The surface this binder covers is mostly helix, with methionines scattered among arginines and other polar residues, and it extends to the chain's N-terminus. It belongs to a periplasmic heavy metal sensor from Acidipila sp. EB88, possibly a single domain of that protein.

Target: MSPDRELEHLTKALNLSSDQQAQIKPILQDRQTQMMQIHEDTSTARPDKMAKMKSLDEASNSKLEAVLTADQKPKYEKMIADRKARMQEMRESHQNGGDAQPQ

Starting nanobody: QVQLQESGGGLVQPGGSLRLSCAASGFTFSNFNMGWFRQAPGKEREFVAASSAGGGSTNYADSVKGRFTISTDNAKNTVYLQMNSLNSGDTAVYYCAASVYPIIEDPRAEDFNYWGQGTQVTVSS

Structure prediction before any mutation:
């Protein structure tokens, strides 16, 4: 999701205040800028790029949670966990698609 | 350096089929969304299909569901669009696109960071 679309999604899901939106927007924009820099770096091997992207996501999530209230944080963490679970399920389904075993 | 190159466009009769290809480089291909968009003359670029890198999830525009299939070949860093049952409404320049975001559930053009040059598909009446 683009930073603007992600902010809109988070605003709806977490009922973000205007002040929270103003603080979160630059966090999302910075994550996009750094993600693009990682992808455009031709000197970094693919496993190291994956590690940098993971660290960037973790750092960005921590900054975002620092803006959230105690009631909003669990909702955000559930959103992240649900997306990770769906992503992992999709990867496992694809990797096993040609090797599916009878149940 | 990220590069995307489309091929496979051309002229086809209504009801015909084409397969588009897009070679991608400079990505960790397996973790990122690849997509197809199209632009008819005088219209905005519209979403056609998307796949997670590695093909774990696919999304299609309603206008192409059941007729178009997106697929990937990870060994070749290539994404494909199989287009069947083509009609005049499918006439457009087709663009391959890539997103640096790991997950896109509702793909829009603004979510994609890298774009190919496009390949023309023309469905003759």
């Amino acid at each position: 999701m683009s930073p603007d679309r992600e902010l809109e999604h988070l605003t709806k899901a977490l009922n973000l205040s205007s002040d929270q939106q103003a603080q979160i927007k630059p966090i999302l924009q910075d994550r996009q800028t750094q993600m693009m820099q990682i992808h455009e770096d031709t000197s970094t091997a693919r496993p190291d790029k994956m590690a940098k992207m993971k660290s960037l996501d973790e750092a960005s999530n921590s900054k975002l949670e620092a803006v959230l209230t105690a009631d909003q944080k669990p909702k955000y963490e559930k959103m992240i966990a649900d997306r990770k679970a769906r992503m992992q399920e999709m990867r496992e389904s694809h990797q096993n698609g040609g090797d599916a075993q009878p149940q | 350096q990220v590069q995307l190159q489309e091929s496979g466009g051309g002229l086809v009769q209504p009801g015909g089929s084409l397969r588009l290809s897009c070679a991608a480089s400079g990505f960790t291909f397996s973790n990122f969304n690849m997509g197809w968009f199209r632009q008819a003359p005088g219209k905005e670029r519209e979403f056609v299909a998307a796949s997670s890198a590695g093909g774990g999830s696919t999304n299609y525009a309603d206008s192409v569901k059941g007729r178009f299939t997106i697929s990937t070949d990870n060994a070749k860093n290539t994404v494909y669009l199989q287009m069947n049952s083509l009609n005049s409404g499918d006439t457009a320049v087709y663009y391959c696109a890539a997103s640096v975001y790991p997950i896109i559930e509702d793909p829009r053009a603004e979510d994609f960071n890298y774009w190919g040059q496009g390949t023309q598909v023309t469905v003759s009446s």

All structures and binding effects here are computed, not measured. Each variant is built on and compared with the best design so far, called the parent. Substitutions are always in the nanobody, which is numbered straight along its chain with no antibody scheme.

## F32Y, I103V and E105Y

The starting nanobody has no reliable pose, so we cannot say what its residues touch. If we introduce F32Y in CDR1 with I103V and E105Y in CDR3, the prediction is looser binding. The variant also fails to settle, leaving no contacts to explain why.

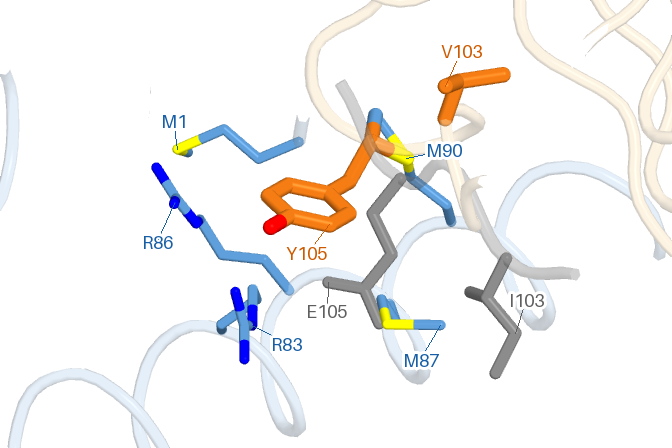
E105Y and I103V with target Met1, Arg83, Arg86, Met87 and Met90, showing old side chains in gray, new ones in orange and the target in blue. Only one of the repeated predictions is pictured each time, with dashes for its possible hydrogen bonds; the text follows the consensus of the predictions, so the two can differ.

## G26N and P107L

These substitutions replace a flexible CDR1 glycine and a rigid CDR3 proline. The computed effect on binding is a probable impairment. Both may help shape their loops, but without a dependable pose that is a guess.

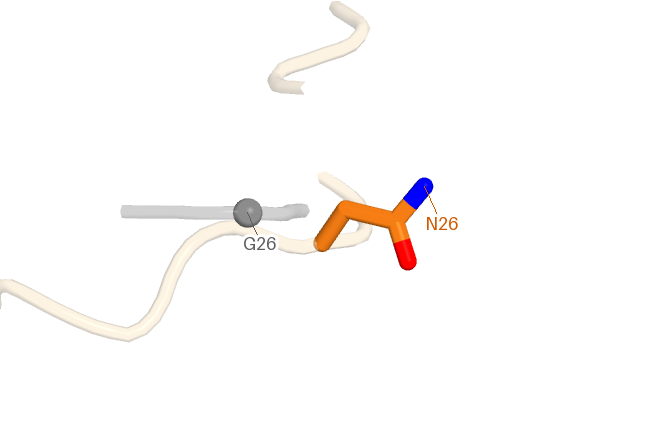
G26N, with no target residue near enough to draw.

## I104G, A109P and E110D

In CDR3, an isoleucine loses its side chain, an alanine becomes proline and an acid gets shorter. Incorporating all three is expected to reduce affinity. The placement stays uncertain, and their effects cannot be separated.

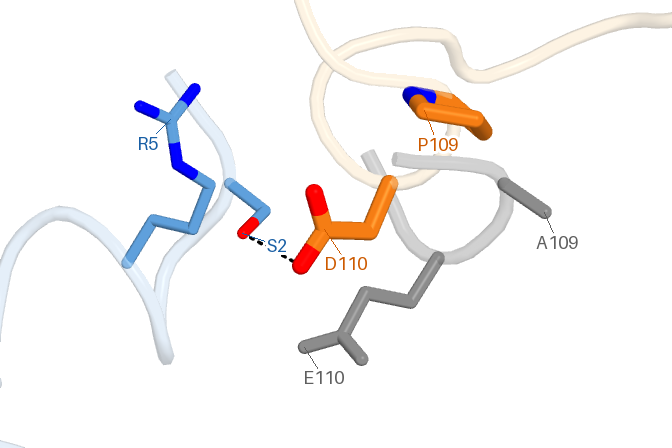
E110D and A109P with target Ser2 and Arg5.

## N33A, R108E and E110D

Here E110D accompanies a charge reversal in CDR3 and a smaller side chain at position 33. The combination seems to leave predicted affinity about intact. It brings no clear pose, and the parent stays.

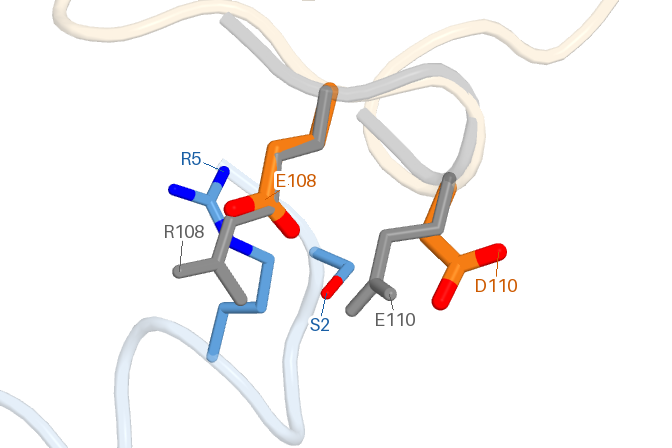
R108E and E110D with target Ser2 and Arg5.

## F32H, I103A and D111W

Phe32 becomes a more polar ring, Ile103 shrinks and Asp111 gives way to bulky tryptophan. With these, the model anticipates looser binding. No trustworthy interface emerges to suggest a cause.

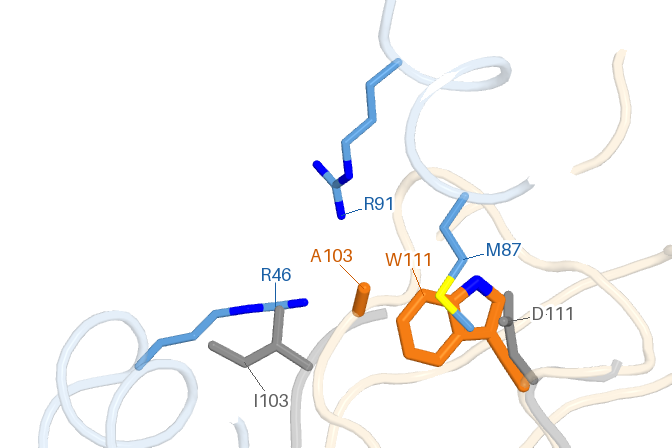
D111W and I103A with target Arg46, Met87 and Arg91.

## G54N, Y101S and D111Y

This variant adds a side chain in CDR2, removes one CDR3 tyrosine and installs another. The predicted result is a probable impairment. Its position on the target is again unresolved.

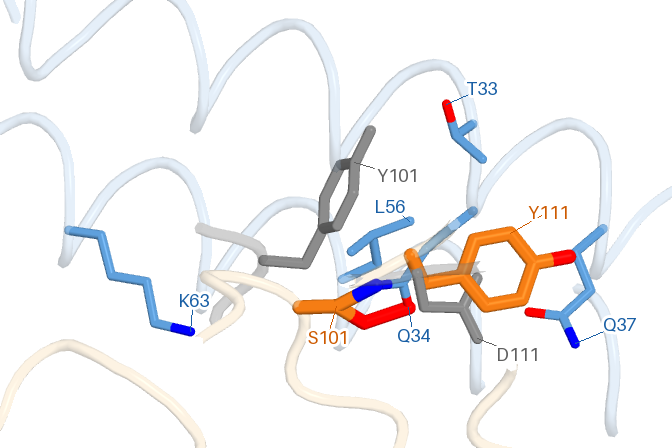
Y101S and D111Y with target Thr33, Gln34, Gln37, Leu56 and Lys63.

## R108E and N113D

Both substitutions make CDR3 more negative. Incorporating them is predicted to reduce affinity. Extra acid might seem a match for the target's arginines, but this pair produces no convincing pose.

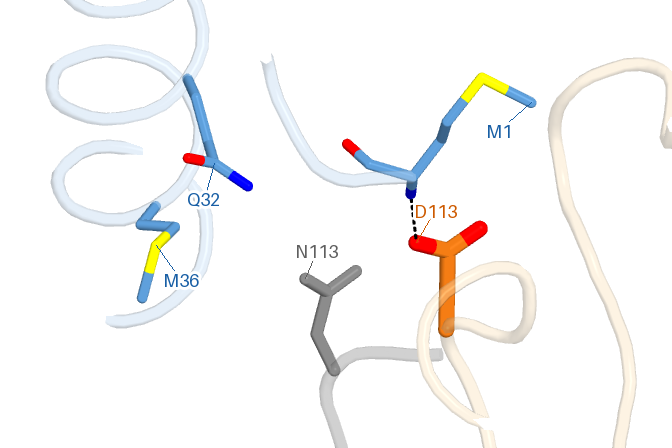
N113D with target Met1, Gln32 and Met36.

## F32L

Phe32, which has no established contacts, becomes a smaller, non-aromatic hydrophobe. In the model, F32L seems to enhance affinity. A credible pose appears, with Leu32 resting against target His39. Removing the ring may let CDR1 fit the surface, although the earlier tyrosine and histidine were never tested alone. This variant becomes the parent.

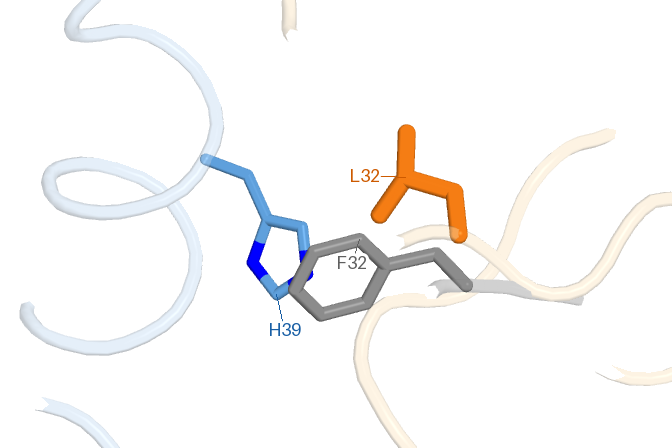
F32L with target His39, the old binder overlaid on the new pose.

## D106P

The parent's Asp106 holds target Arg5 through a salt bridge and a backbone hydrogen bond. If we introduce proline, we see far looser predicted binding. The pose is no longer reliable. Proline removes the charge and restricts the backbone, and this variant alone cannot tell us which matters.

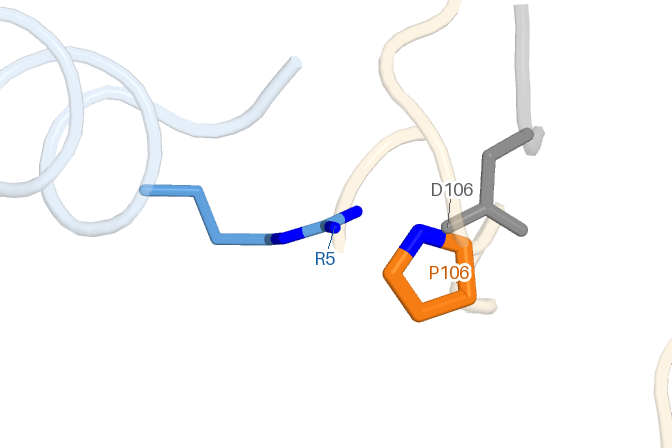
D106P with target Arg5.

## D111P

Asp111 lies against target Met1 and Arg5, pairs with the charge of Arg5 and hydrogen bonds to the backbone of Ser2. The computed verdict on D111P is a probable impairment, and a large one. The nanobody loses its defined placement. Proline can make neither polar interaction and may also bend CDR3 away from the target's N-terminus.

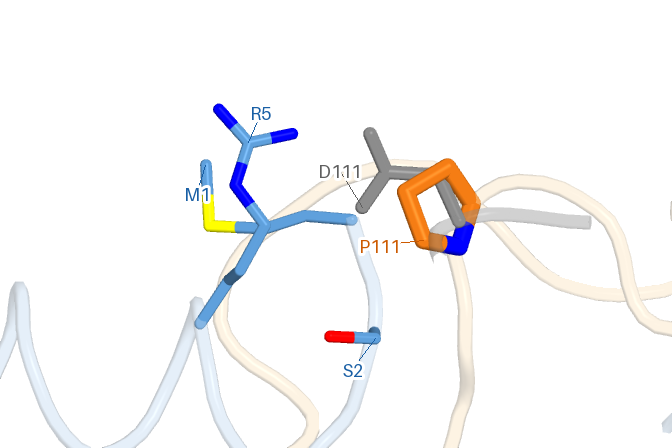
D111P with target Met1, Ser2 and Arg5, overlaid on the parent's pose.

## S30I and N31D

In CDR1, Ser30 only grazes target Arg46, while Asn31 brushes His39, Arg46 and Met50. Incorporating S30I and N31D is expected to boost affinity. Ile30 now packs against Arg46, and Asp31 forms a salt bridge with it. Arginine offers both a hydrocarbon stem and a charged tip, so either substitution could be helping. Both carry forward.

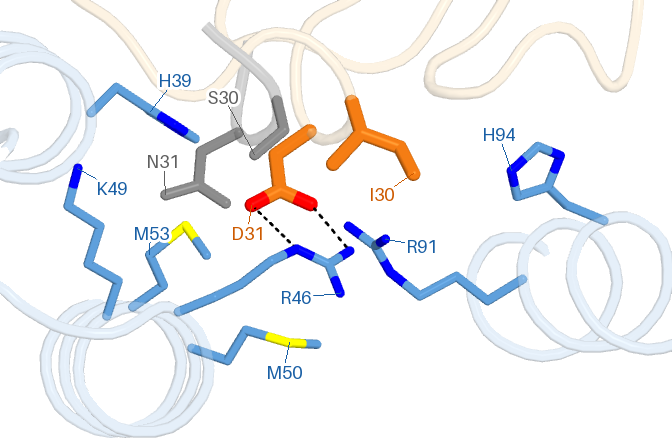
N31D and S30I with target His39, Arg46, Lys49, Met50, Met53, Arg91 and His94.

## L32N, I104L and D106A

Leu32 sits against target His39, Ile104 against Met1, and Asp106 makes its salt bridge and backbone bond to Arg5. Replacing all three seems to enhance predicted affinity, and this variant is the new parent.

Asn32 has no persistent contact, Leu104 only skims Met1 and Arg86, and Ala106 keeps the backbone bond without the salt bridge. Elsewhere, Asp31 loses its pairing with Arg46, but the Phe29 backbone bonds to that arginine and Ile30 reaches Met50 and Met53. A better seated CDR1 may explain the gain, though no one substitution can be credited. Neither leucine at 32 nor charge at 106 looks essential, which points to backbone restriction as the trouble with D106P.

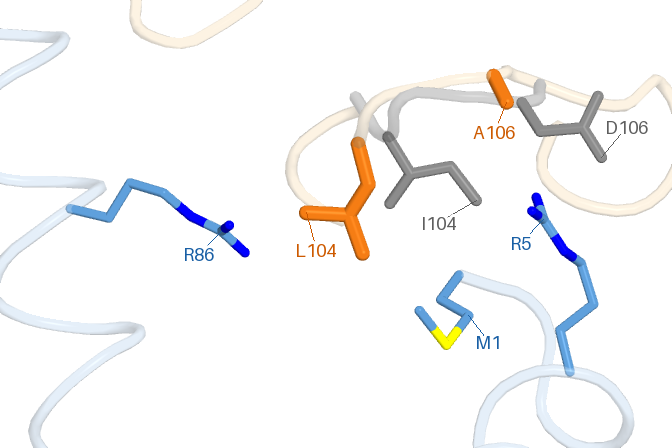
I104L and D106A with target Met1, Arg5 and Arg86.

## F29A and Y114L

Phe29 bonds to target Arg46 through its backbone, while Tyr114 lies on Met36 and Glu40 and hydrogen bonds to the latter. If we introduce F29A and Y114L, the model gives much looser binding. No dependable pose remains. Leucine lacks the hydroxyl to offer Glu40, and alanine may leave CDR1 poorly supported; either could be responsible.

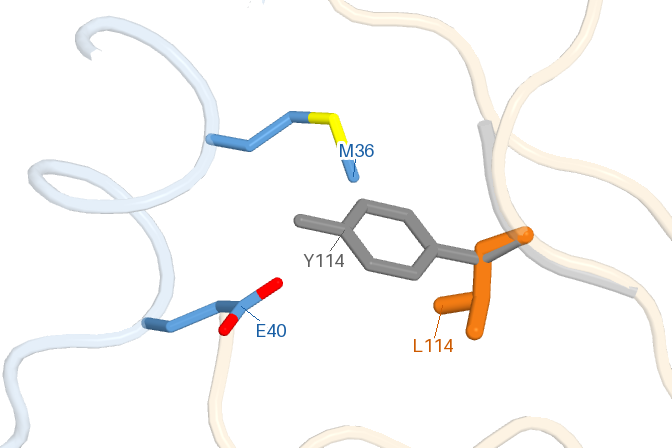
Y114L with target Met36 and Glu40, overlaid on the parent's pose.

## F29I and I30S

This variant changes Phe29, with its backbone bond to target Arg46, and Ile30, which covers Arg46, Met50 and Met53. The prediction is a probable impairment, by a wide margin.

The pose shifts and Ile29 makes no lasting contact. Ser30 bonds to Arg46 through its backbone, and Asp31 trades a salt bridge with Arg91 for one with Arg46, adding a backbone bond to His39. Nanobody Thr28 loses its own backbone bond to His39. The new polar contacts apparently cannot make up for lost packing and a displaced loop.

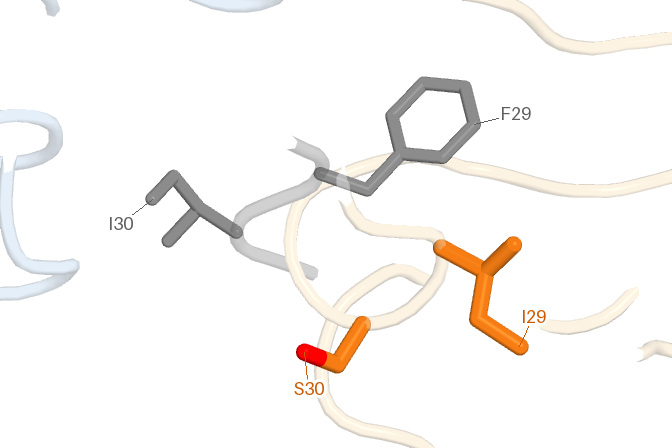
I30S and F29I, the old binder overlaid on the new pose, with no target residue near enough to draw.

## G54L

Gly54 in CDR2 makes only glancing contact with target His94. Incorporating G54L is not expected to alter affinity much. Leucine is just as loosely engaged with His94, suggesting that this position lies at the rim of the interface. The parent is kept.

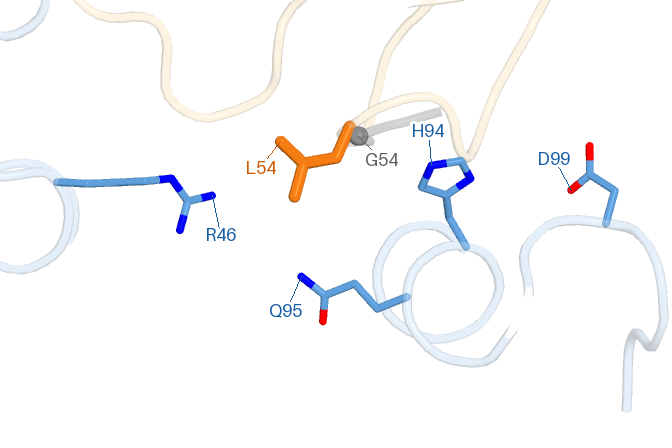
G54L with target Arg46, His94, Gln95 and Asp99.

## F29I, L104F and D111G

Phe29 supplies its backbone bond to target Arg46, Leu104 skims Met1 and Arg86, and Asp111 grips Ser2 and Arg5. Changing them together seems to diminish predicted affinity sharply. The pose becomes uncertain. Glycine removes the acid at 111 while F29I may disturb CDR1, so two separate anchors could be suffering.

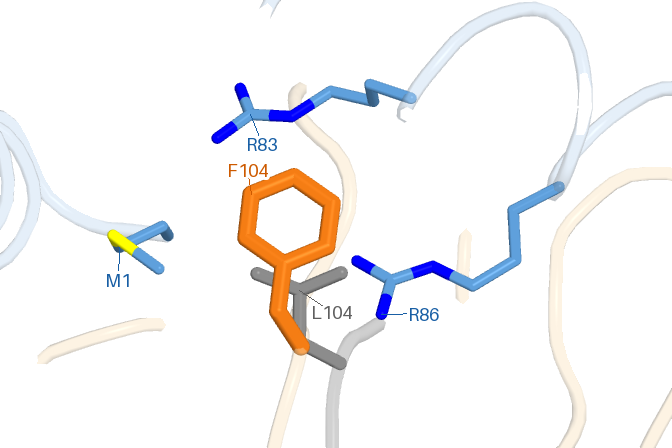
L104F with target Met1, Arg83 and Arg86, overlaid on the parent's pose.

## V100R, L104F and D111S

Val100 nestles against target Met35, Met36 and His39, Leu104 sits lightly near Met1 and Arg86, and Asp111 engages Ser2 and Arg5. If we introduce these substitutions, predicted binding is far looser. No reliable placement is found. A long, charged arginine probably suits the methionine patch poorly, and serine cannot form the salt bridge, but neither effect is isolated.

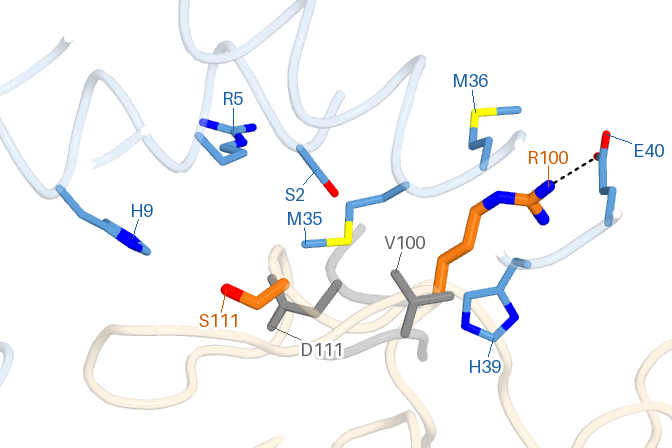
V100R and D111S with target Ser2, Arg5, His9, Met35, Met36, His39 and Glu40.

## What the target wants

The best design is the parent that emerged from L32N, I104L and D106A. Relative to the start it carries S30I, N31D, F32N, I104L and D106A. Its predicted binding is far better, with a moderately confident interface.

Final nanobody: QVQLQESGGGLVQPGGSLRLSCAASGFTFIDNNMGWFRQAPGKEREFVAASSAGGGSTNYADSVKGRFTISTDNAKNTVYLQMNSLNSGDTAVYYCAASVYPILEAPRAEDFNYWGQGTQVTVSS

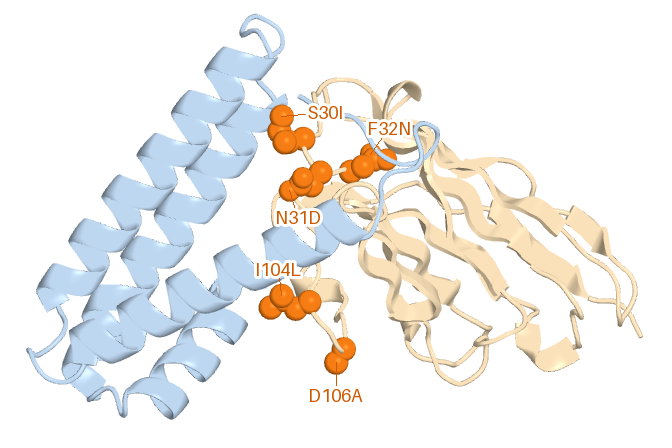
The final complex, with the target pale blue, the nanobody pale orange and side chains that differ from the start as orange spheres.

In CDR1, the predictions favor a hydrophobe at 30 to cover target Arg46, Met50 and Met53, and an acid at 31, which ends up paired with Arg91. The backbones of Thr28 and Phe29 bond to target His39 and Arg46, respectively. Position 32 does best with a modest, non-aromatic side chain. Phe29 looks worth keeping, though it was only ever changed alongside other residues.

In CDR3, the modelled interface puts compact, nonpolar Val100 on target Met35, Met36 and His39, with Tyr101 on Gln32 and Met35, and Pro102 on Met87. Asn113 and Tyr114 rest on Met36 and hydrogen bond to Gln32 and Glu40, respectively. At the target's N-terminus, the predictions favor aspartate at 111 to hold Ser2 and Arg5, alongside Glu110, while alanine suffices for the backbone bond at 106.

Extra bulk at 54 offers no predicted gain. The clearest things to avoid are proline at 106 or 111, followed by combinations that remove the acid at 111, put a charge at 100 or strip the large hydrophobic side chains from 29, 30 and 114.